Biochemist: The target is a bacterial DUF2188 domain-containing protein: MKRADLDTVLTHDGREWVVRADGIEARGADWGELDESLRRALAGSGRYAPGSRVRVFMGFDFETLPRWLRQYHYHYFNRWVEIRV

The starting antibody Fv, numbered sequentially along each chain, is: VH: DVQLQESGPSLVKPSQTLSLTCSVTGDSVEKGMWSWIRKFPGNRLEYMGFVLTEWFKYYNPSLKSRISITRDTSKNQYYLDLNSVTTEDTATYYCANLHDGYWGQGTLVTVSA VL: DIVLTQSPATLSVTPGNSVSLSCRASQSVFEYLHWYQQKSHESPRLLIKYASTLHSGIPSRFSGSGSGTDFTLSINSVETEDFGMYFCQQDKNQHVTFGGGTKLEIK

The two are predicted to dock like this:
């Protein structure tokens, strides 16, 4: 099992993808924009040295979805991404 | 029983948009993961993408921005639009719900001048 | 892309004998590997889900095994209706890929 440097919660509010962790929030209309937004948030947080590679797990919050969507494997919704600060 | 049926043109000219319809009976397109797959000459299958909700869709990167998959829940149909086709897009196109194992019959689309 | 390599490309068998078909993934797909049958002029038919779960309505002579990168479809006592193409398919994530297929033909 892989270990993440940062565990986050991924949602979609109907307009944007949103990822949240304690003290960090990033948004984007697509995953590319989301990941760039997250890079900027990590850089601005002061918690990561410049140039650091941060392995981020984005776990989708199924509590916000209709019950019928939960029949699909959560691996379609969850993301592992590496962010270079 | 769930049935999927593709419909649309069998011949499309290069540079045009290929538009196909999948008509679904026995289940609602409002709920489910609805896919398009194509089979090239030589039996190679390529996954094109799915629509799950208005905001949760997937398109194969190899199709870049040429592809759009949409649905119309009032007609219980979903659609494939593939822009700027070339002869390399000649294939048999299937609509499918892979999760539940339902496939349409397939429709051959030839792209030729 | 996760590449699925199926072997052999063609498998000749006498009805009544048993066969095994191989699918190898270029990286782990865990158990998210599925098997289809496609006969001439037909759409694909789902046989096995999640490496080993027999799909509803599929005869028990079909079985699947494996996980990670190595998967096997087994057909015990092949019947004449079993001849055709067999594909593996993975959906570890949204980027679904298919194997190149194994043709099962009469010997």
């Amino acid at each position: 099992m892989k270990r993440a440097d940062l565990d986050t919660v991924l949602t979609h509010d109907g307009r944007e993808w949103v990822v949240r962790a304690d003290g960090i929030e990033a948004r984007g209309a697509d995953w590319g924009e989301l990941d760039e937004s997250l890079r900027r948030a990590l850089a601005g947080s002061g918690r990561y040295a410049p140039g650091s590679r941060v392995r981020v797990f984005m776990g989708f919050d199924f509590e916000t979805l209709p019950r019928w969507l939960r029949q699909y494997h959560y691996h379609y919704f969850n993301r592992w991404v590496e962010i270079r600060v | 029983d769930v049935q999927l049926q593709e419909s649309g043109p069998s011949l499309v000219k290069p540079s045009q948009t290929l538009s196909l319809t999948c008509s679904v009976t026995g289940d609602s397109v409002e709920k489910g993961m609805w896919s398009w797959i194509r089979k090239f000459p030589g039996n190679r299958l390529e996954y094109m993408g799915f629509v799950l909700t208005e905001w949760f869709k997937y398109y194969n990167p190899s199709l870049k921005s040429r592809i759009s998959i949409t649905r119309d829940t009032s007609k219980n149909q979903y659609y494939l639009d593939l822009n700027s086709v070339t002869t390399e897009d000649t294939a048999t196109y299937y609509c499918a719900n892979l999760h539940d194992g339902y496939w349409g019959q397939g429709t051959l689309v030839t792209v030729s001048a | 892309d996760i590449v699925l390599t199926q072997s052999p490309a063609t498998l000749s068998v006498t009805p009544g004998n048993s066969v095994s078909l191989s699918c190898r993934a270029s990286q782990s797909v865990f158990e998210y590997l599925h098997w289809y049958q496609q006969k001439s002029h037909e759409s694909p038919r789902l046989l096995i889900k999640y490496a080993s779960t027999l799909h509803s309505g599929i005869p028990s002579r079909f079985s699947g095994s494996g996980s990670g990168t190595d998967f096997t479809l087994s057909i015990n006592s092949v019947e004449t209706e079993d001849f055709g193409m067999y594909f593996c398919q993975q959906d570890k994530n949204q980027h679904v890929t298919f194997g190149g297929g194994t043709k099962l033909e009469i010997k």

Structural biologist: Every structure and outcome here comes from computational prediction, with nothing measured in a lab.

Biochemist: Do light K92L and light Q94L together compromise predicted recognition of the target?

Structural biologist: No, predicted recognition is essentially unaffected. Both replace polar CDR-L3 side chains with leucine, but the model cannot place the antibody reliably with or without them. The starting design remains the running best.

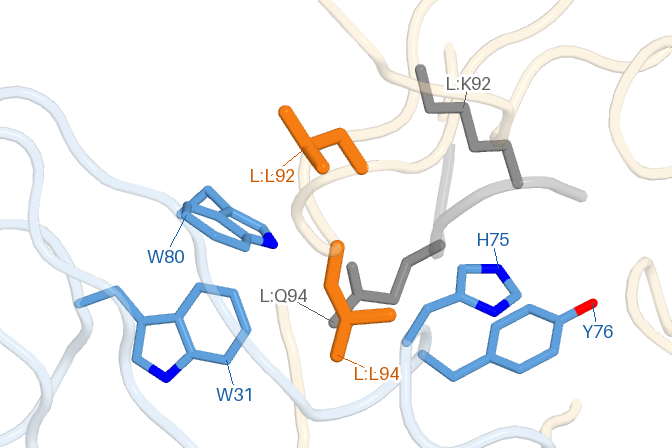
Light K92L and Q94L with target W31, H75, Y76 and W80, showing old side chains in gray, new ones in orange and target residues in blue. Throughout, dashed lines are the polar contacts of just the one model drawn; the text goes by what most predictions agree on, which may be fewer bonds.

Biochemist: Can you tell me whether light Y50T with light N93I makes this a weaker binder?

Structural biologist: Yes, it is predicted to be weaker. CDR-L2 loses an aromatic ring and CDR-L3 an amide. Neither design settles on the target convincingly, so contacts cannot explain the decline.

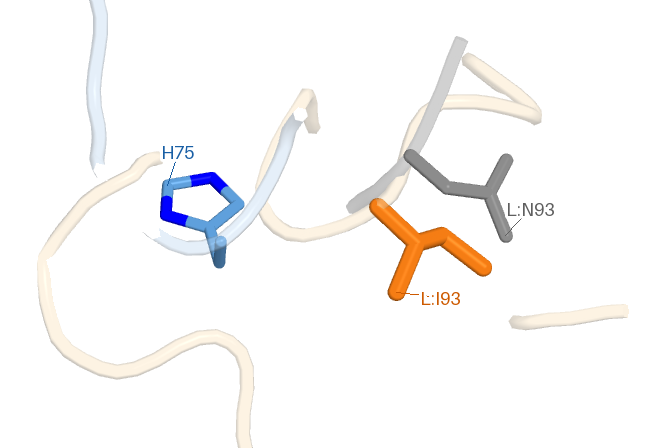
Light N93I with target H75.

Biochemist: Pick the word for the heavy M33I mutant's predicted binding: stronger or weaker?

Structural biologist: Neither; it comes out about equal. A plausible arrangement does emerge, with this CDR-H1 isoleucine against target Y72, Y76 and F77. A hydrophobic side chain suits that aromatic patch, but isoleucine brings no clear gain and is not kept.

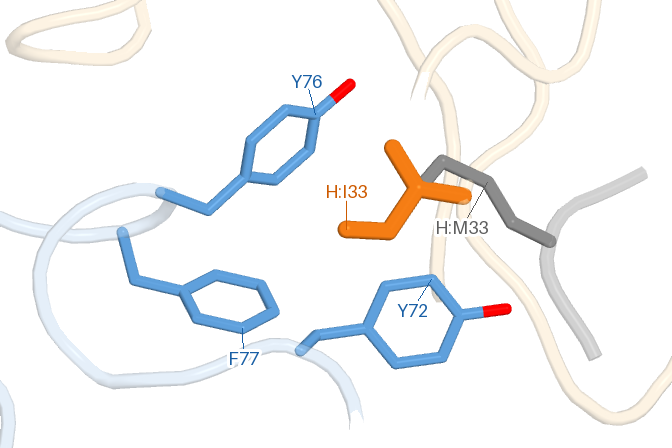
Heavy M33I with target Y72, Y76 and F77.

Biochemist: Is heavy M33Y plus light D91R an upgrade?

Structural biologist: No, a predicted downgrade. The mutant adds a ring to CDR-H1 and reverses a charge in CDR-L3. Its position on the target is as uncertain as the starting design's, and I cannot say which substitution is responsible.

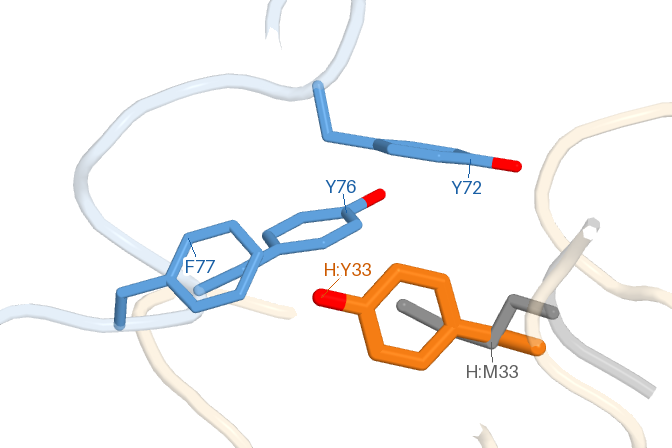
Heavy M33Y with target Y72, Y76 and F77.

Biochemist: Does heavy G32N compromise recognition?

Structural biologist: No, in the model recognition stays about level. Asparagine adds a small polar side chain to CDR-H1, but it only grazes target W68 and Y72, probably too little to matter. The starting design is still the running best.

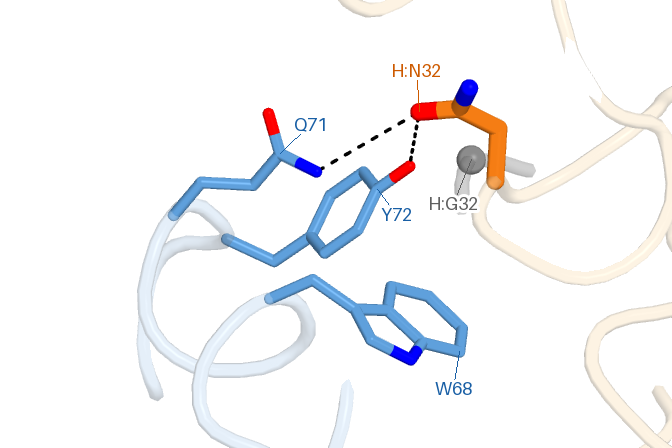
Heavy G32N with target W68, Q71 and Y72.

Biochemist: I wonder whether heavy M33W with heavy T53I weakens binding.

Structural biologist: It is predicted to be far stronger, in fact. The antibody now has a defined position. Heavy W33 lies against target Y72, Y76 and F77, while heavy I53, in CDR-H2, meets target W68 and L69.

Tryptophan offers a broad face to the aromatic patch, and trading threonine for isoleucine removes a hydroxyl beside nonpolar residues. Isoleucine at heavy 33 reaches the same patch without a gain, so ring area may matter, but neither substitution is tested alone. Both carry forward in the new running best.

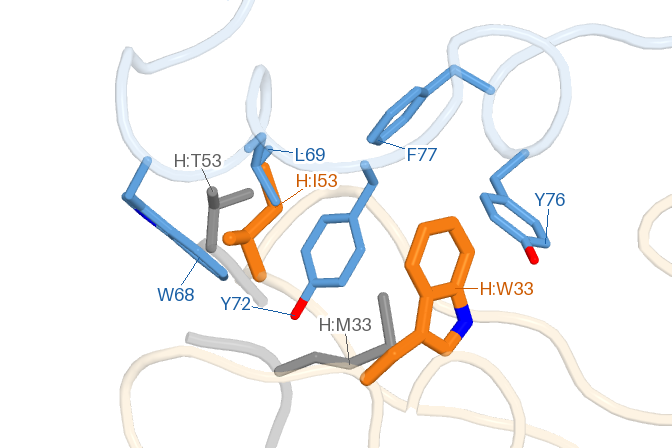
Heavy M33W and T53I with target W68, L69, Y72, Y76 and F77.

Biochemist: Stronger or weaker with heavy F56M, light F30H and light Y50D?

Structural biologist: Weaker, the model says. Heavy F56, in CDR-H2, touches target W17, W31 and F77, and methionine loses W31. Light F30, in CDR-L1, rests on target M1, K2 and W80, while light Y50 meets target H73 and H75 and hydrogen-bonds to Y76. Neither light chain replacement holds a consistent contact.

Light Q94 also loses its hydrogen bond to the target N78 backbone, although heavy H99 gains one to target Y76. Lost aromatic surface is a likely cause, but I cannot divide the blame.

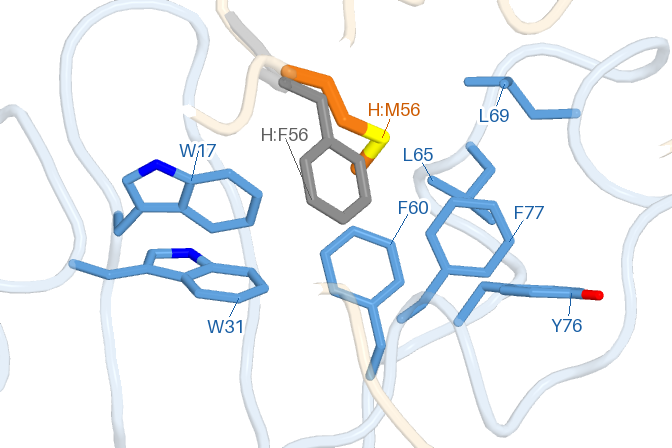
Heavy F56M with target W17, W31, F77 and their neighbors.

Biochemist: Is heavy H99F with light Q94W an upgrade?

Structural biologist: No, a downgrade in the prediction. In CDR-H3, phenylalanine touches target Y72 and Y76 just as histidine does. Light W94 spreads over target W17, W31, Y76 and F77, keeping glutamine's hydrogen bond to the Y76 backbone but losing the one to N78.

CDR-H2 shifts too: heavy W55 leaves target W17 and F60 for L65, and heavy I53 leaves target W68 for P66. The extra bulk may displace a loop that already fits, so more aromatic contact is not automatically helpful.

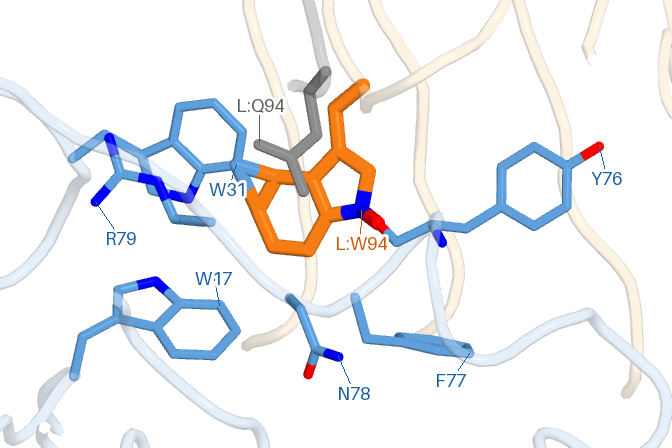
Light Q94W with target W17, W31, Y76, F77, N78 and R79.

Biochemist: Does heavy F56Y compromise recognition?

Structural biologist: No, computed recognition is much the same. Tyrosine keeps the ring against target W17, W31 and F77 and adds a hydrogen bond to the target Y76 backbone. That bond may only repay the cost of taking the hydroxyl out of water. The running best keeps phenylalanine.

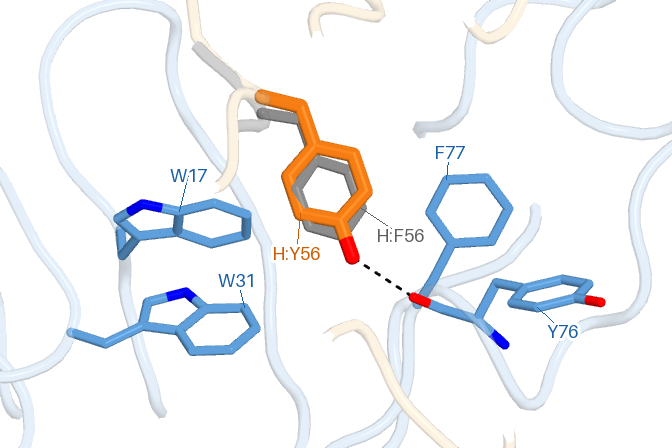
Heavy F56Y with target W17, W31, Y76 and F77.

Biochemist: Would heavy E30Q, heavy W33D and light Y32S make it a weaker binder?

Structural biologist: Yes, far weaker by prediction. In the running best, heavy E30 just brushes target W68, heavy W33 covers target Y72, Y76 and F77, and light Y32, in CDR-L1, touches target H75. The mutant can no longer be placed reliably. I suspect the small, charged aspartate at the aromatic patch, though the other substitutions may contribute.

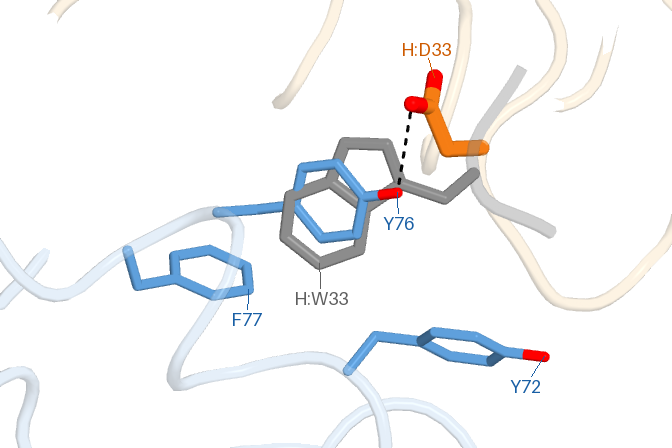
Heavy W33D with target Y72, Y76 and F77.

Biochemist: Which word fits light Y32L with light N93L: stronger or weaker?

Structural biologist: Weaker, as modelled. Light L32 still reaches target H75. Light N93, however, lies against target W80 and hydrogen-bonds to its backbone, whereas leucine cannot form that bond and makes no lasting contact. Heavy I53 also loses target W68, and heavy W55 loses target F60. The missing bond could matter, but so could the missing tyrosine ring.

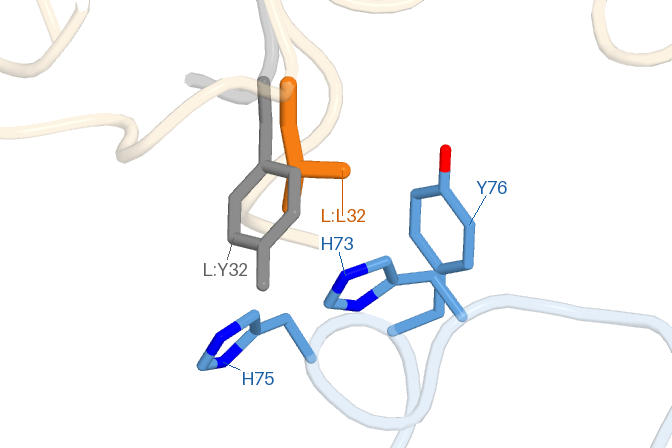
Light Y32L with target H73, H75 and Y76, the old binder laid onto the new pose.

Biochemist: Is the mutant with heavy L52A, heavy W55L and light N93L an upgrade?

Structural biologist: No, a large predicted downgrade. Heavy L52 normally meets target W68 and L69, heavy W55 meets target H12, W17 and F60, and light N93 bonds to the target W80 backbone. With all of them replaced, the model finds no dependable arrangement. Shrinking those CDR-H2 side chains plausibly removes a hydrophobic anchor, though their effect is not separated from the light chain change.

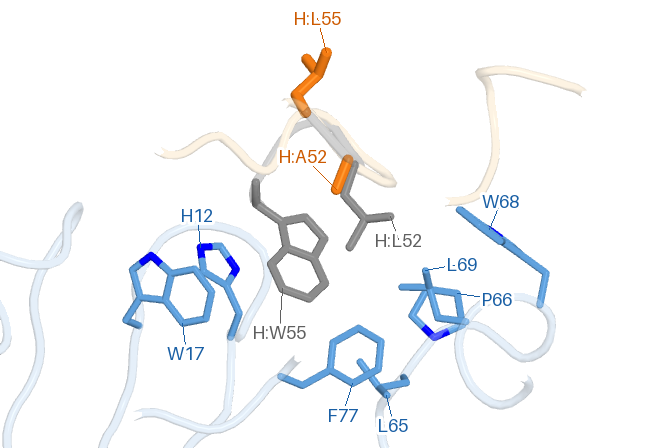
Heavy L52A and W55L with target H12, W17, W68, L69 and their neighbors, the mutant laid onto the earlier design's pose.

Biochemist: Does light H95L compromise recognition?

Structural biologist: No, predicted recognition improves, and this becomes the running best. Neither histidine nor leucine at this CDR-L3 position keeps in touch with the target, and elsewhere light F30 merely trades target M1 for R3. The contacts do not explain the gain; an effect on loop shape is only a guess.

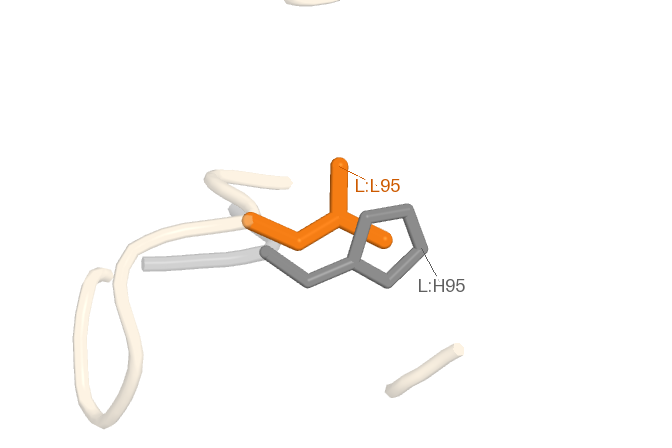
Light H95L, with no target residue close enough to be drawn.

Biochemist: Might heavy F56I make it a weaker binder?

Structural biologist: Yes, it is expected to be far weaker. Isoleucine keeps target W17 but loses W31 and F77. Heavy I53 also loses target L69, heavy W55 loses target F60 and light F30 loses target R3, despite a new hydrogen bond from light D91 to target Y76.

This substitution stands alone, so it suggests that hydrophobicity is not enough here. Phenylalanine and tyrosine span these target rings, while isoleucine and methionine reach only part of the group.

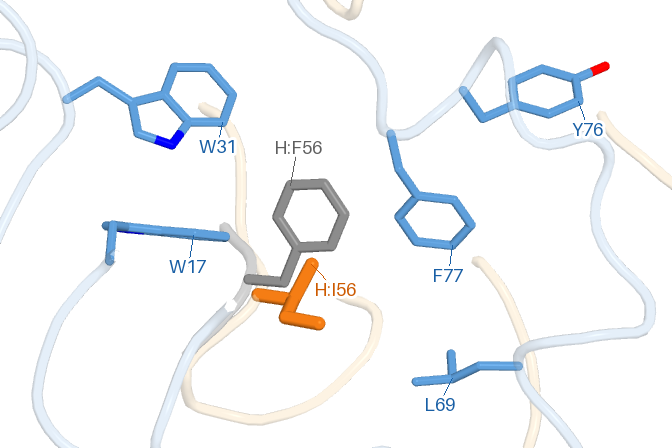
Heavy F56I with target W17, W31, L69, Y76 and F77.

Biochemist: Stronger or weaker for heavy F56Y, light K92G and light Q94L together?

Structural biologist: Stronger in the prediction, and all three enter the running best. Heavy Y56 keeps the aromatic contacts and again bonds to the target Y76 backbone. Light G92 gives up lysine's contact with target W80 and only skims target H75. Light L94 stays against target W31 but loses glutamine's hydrogen bonds to the backbone of target Y76 and N78.

Nearby, light Y32 gains a hydrogen bond to target H73 and contact with target Y76, and light D91 bonds to Y76 too. Some contacts go, including heavy I53 with target L69 and heavy Y58 with target W31. Glycine may let the light chain settle closer. Since F56Y alone is neutral in an earlier design, the gain may depend on the combination.

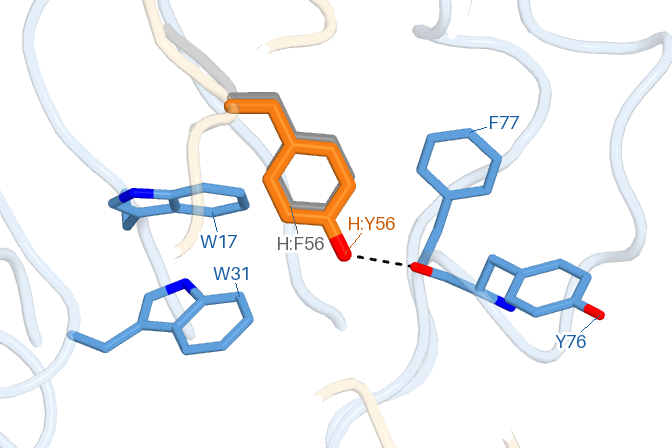
Heavy F56Y with target W17, W31, Y76 and F77.

Biochemist: Is light Y32I an upgrade?

Structural biologist: No, the model makes it a steep downgrade. Tyrosine lies against target H73, H75 and Y76 and hydrogen-bonds to H73, while isoleucine retains only H75. Heavy W55 also loses target F60, and new contacts from heavy H99 and light L94 to target Y76 do not compensate. The position seems to need tyrosine's reach and hydrogen bonding, consistent with the poorer mutants containing serine or leucine there.

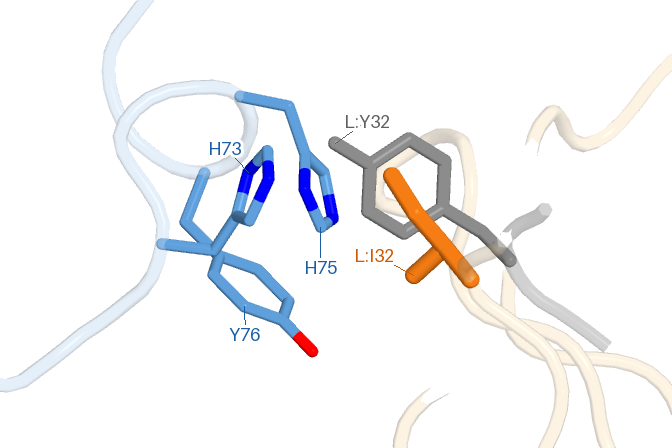
Light Y32I with target H73, H75 and Y76.

Biochemist: Which design is best overall?

Structural biologist: The one carrying heavy M33W, T53I and F56Y with light K92G, Q94L and H95L. It is predicted to bind far better than the start, although confidence in its interface is only moderate.

Its sequence is: VH: DVQLQESGPSLVKPSQTLSLTCSVTGDSVEKGWWSWIRKFPGNRLEYMGFVLIEWYKYYNPSLKSRISITRDTSKNQYYLDLNSVTTEDTATYYCANLHDGYWGQGTLVTVSA VL: DIVLTQSPATLSVTPGNSVSLSCRASQSVFEYLHWYQQKSHESPRLLIKYASTLHSGIPSRFSGSGSGTDFTLSINSVETEDFGMYFCQQDGNLLVTFGGGTKLEIK

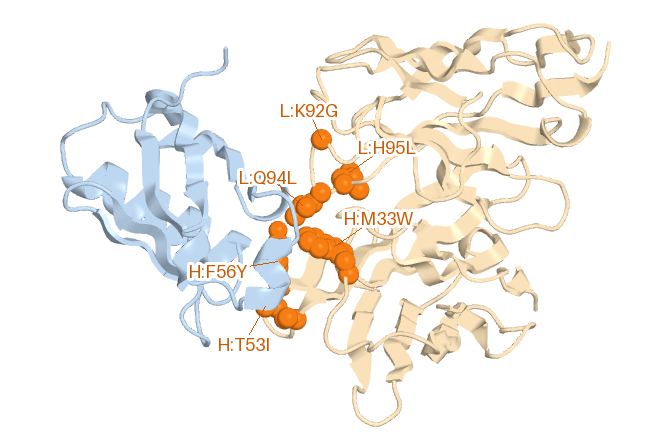
The final complex, with the target pale blue, the binder pale orange and side chains that differ from the start as orange spheres.

Biochemist: What does this target want from a binder?

Structural biologist: The predictions favor broad rings and nonpolar side chains against its aromatic surface. Heavy W33 covers the target's Y72, Y76 and F77 patch, with heavy H99 alongside. Heavy L52 and I53 meet the target helix at W68, and heavy W55 reaches target H12, W17 and F60. Heavy 56 needs a ring, phenylalanine or tyrosine, to span target W17, W31 and F77.

On the light chain, they favor Y32 hydrogen-bonding to target H73, D91 bonding to target H75 and Y76, and a modest side chain such as L94 against target W31. Leucine at light 95 helps for reasons the contacts leave open.

The clearest things to avoid are isoleucine in place of the rings at heavy 56 or light 32. With less certainty, because those substitutions come in groups, the predictions also disfavor a small charged residue at heavy 33, smaller side chains at heavy 52 and 55, and tryptophan at light 94.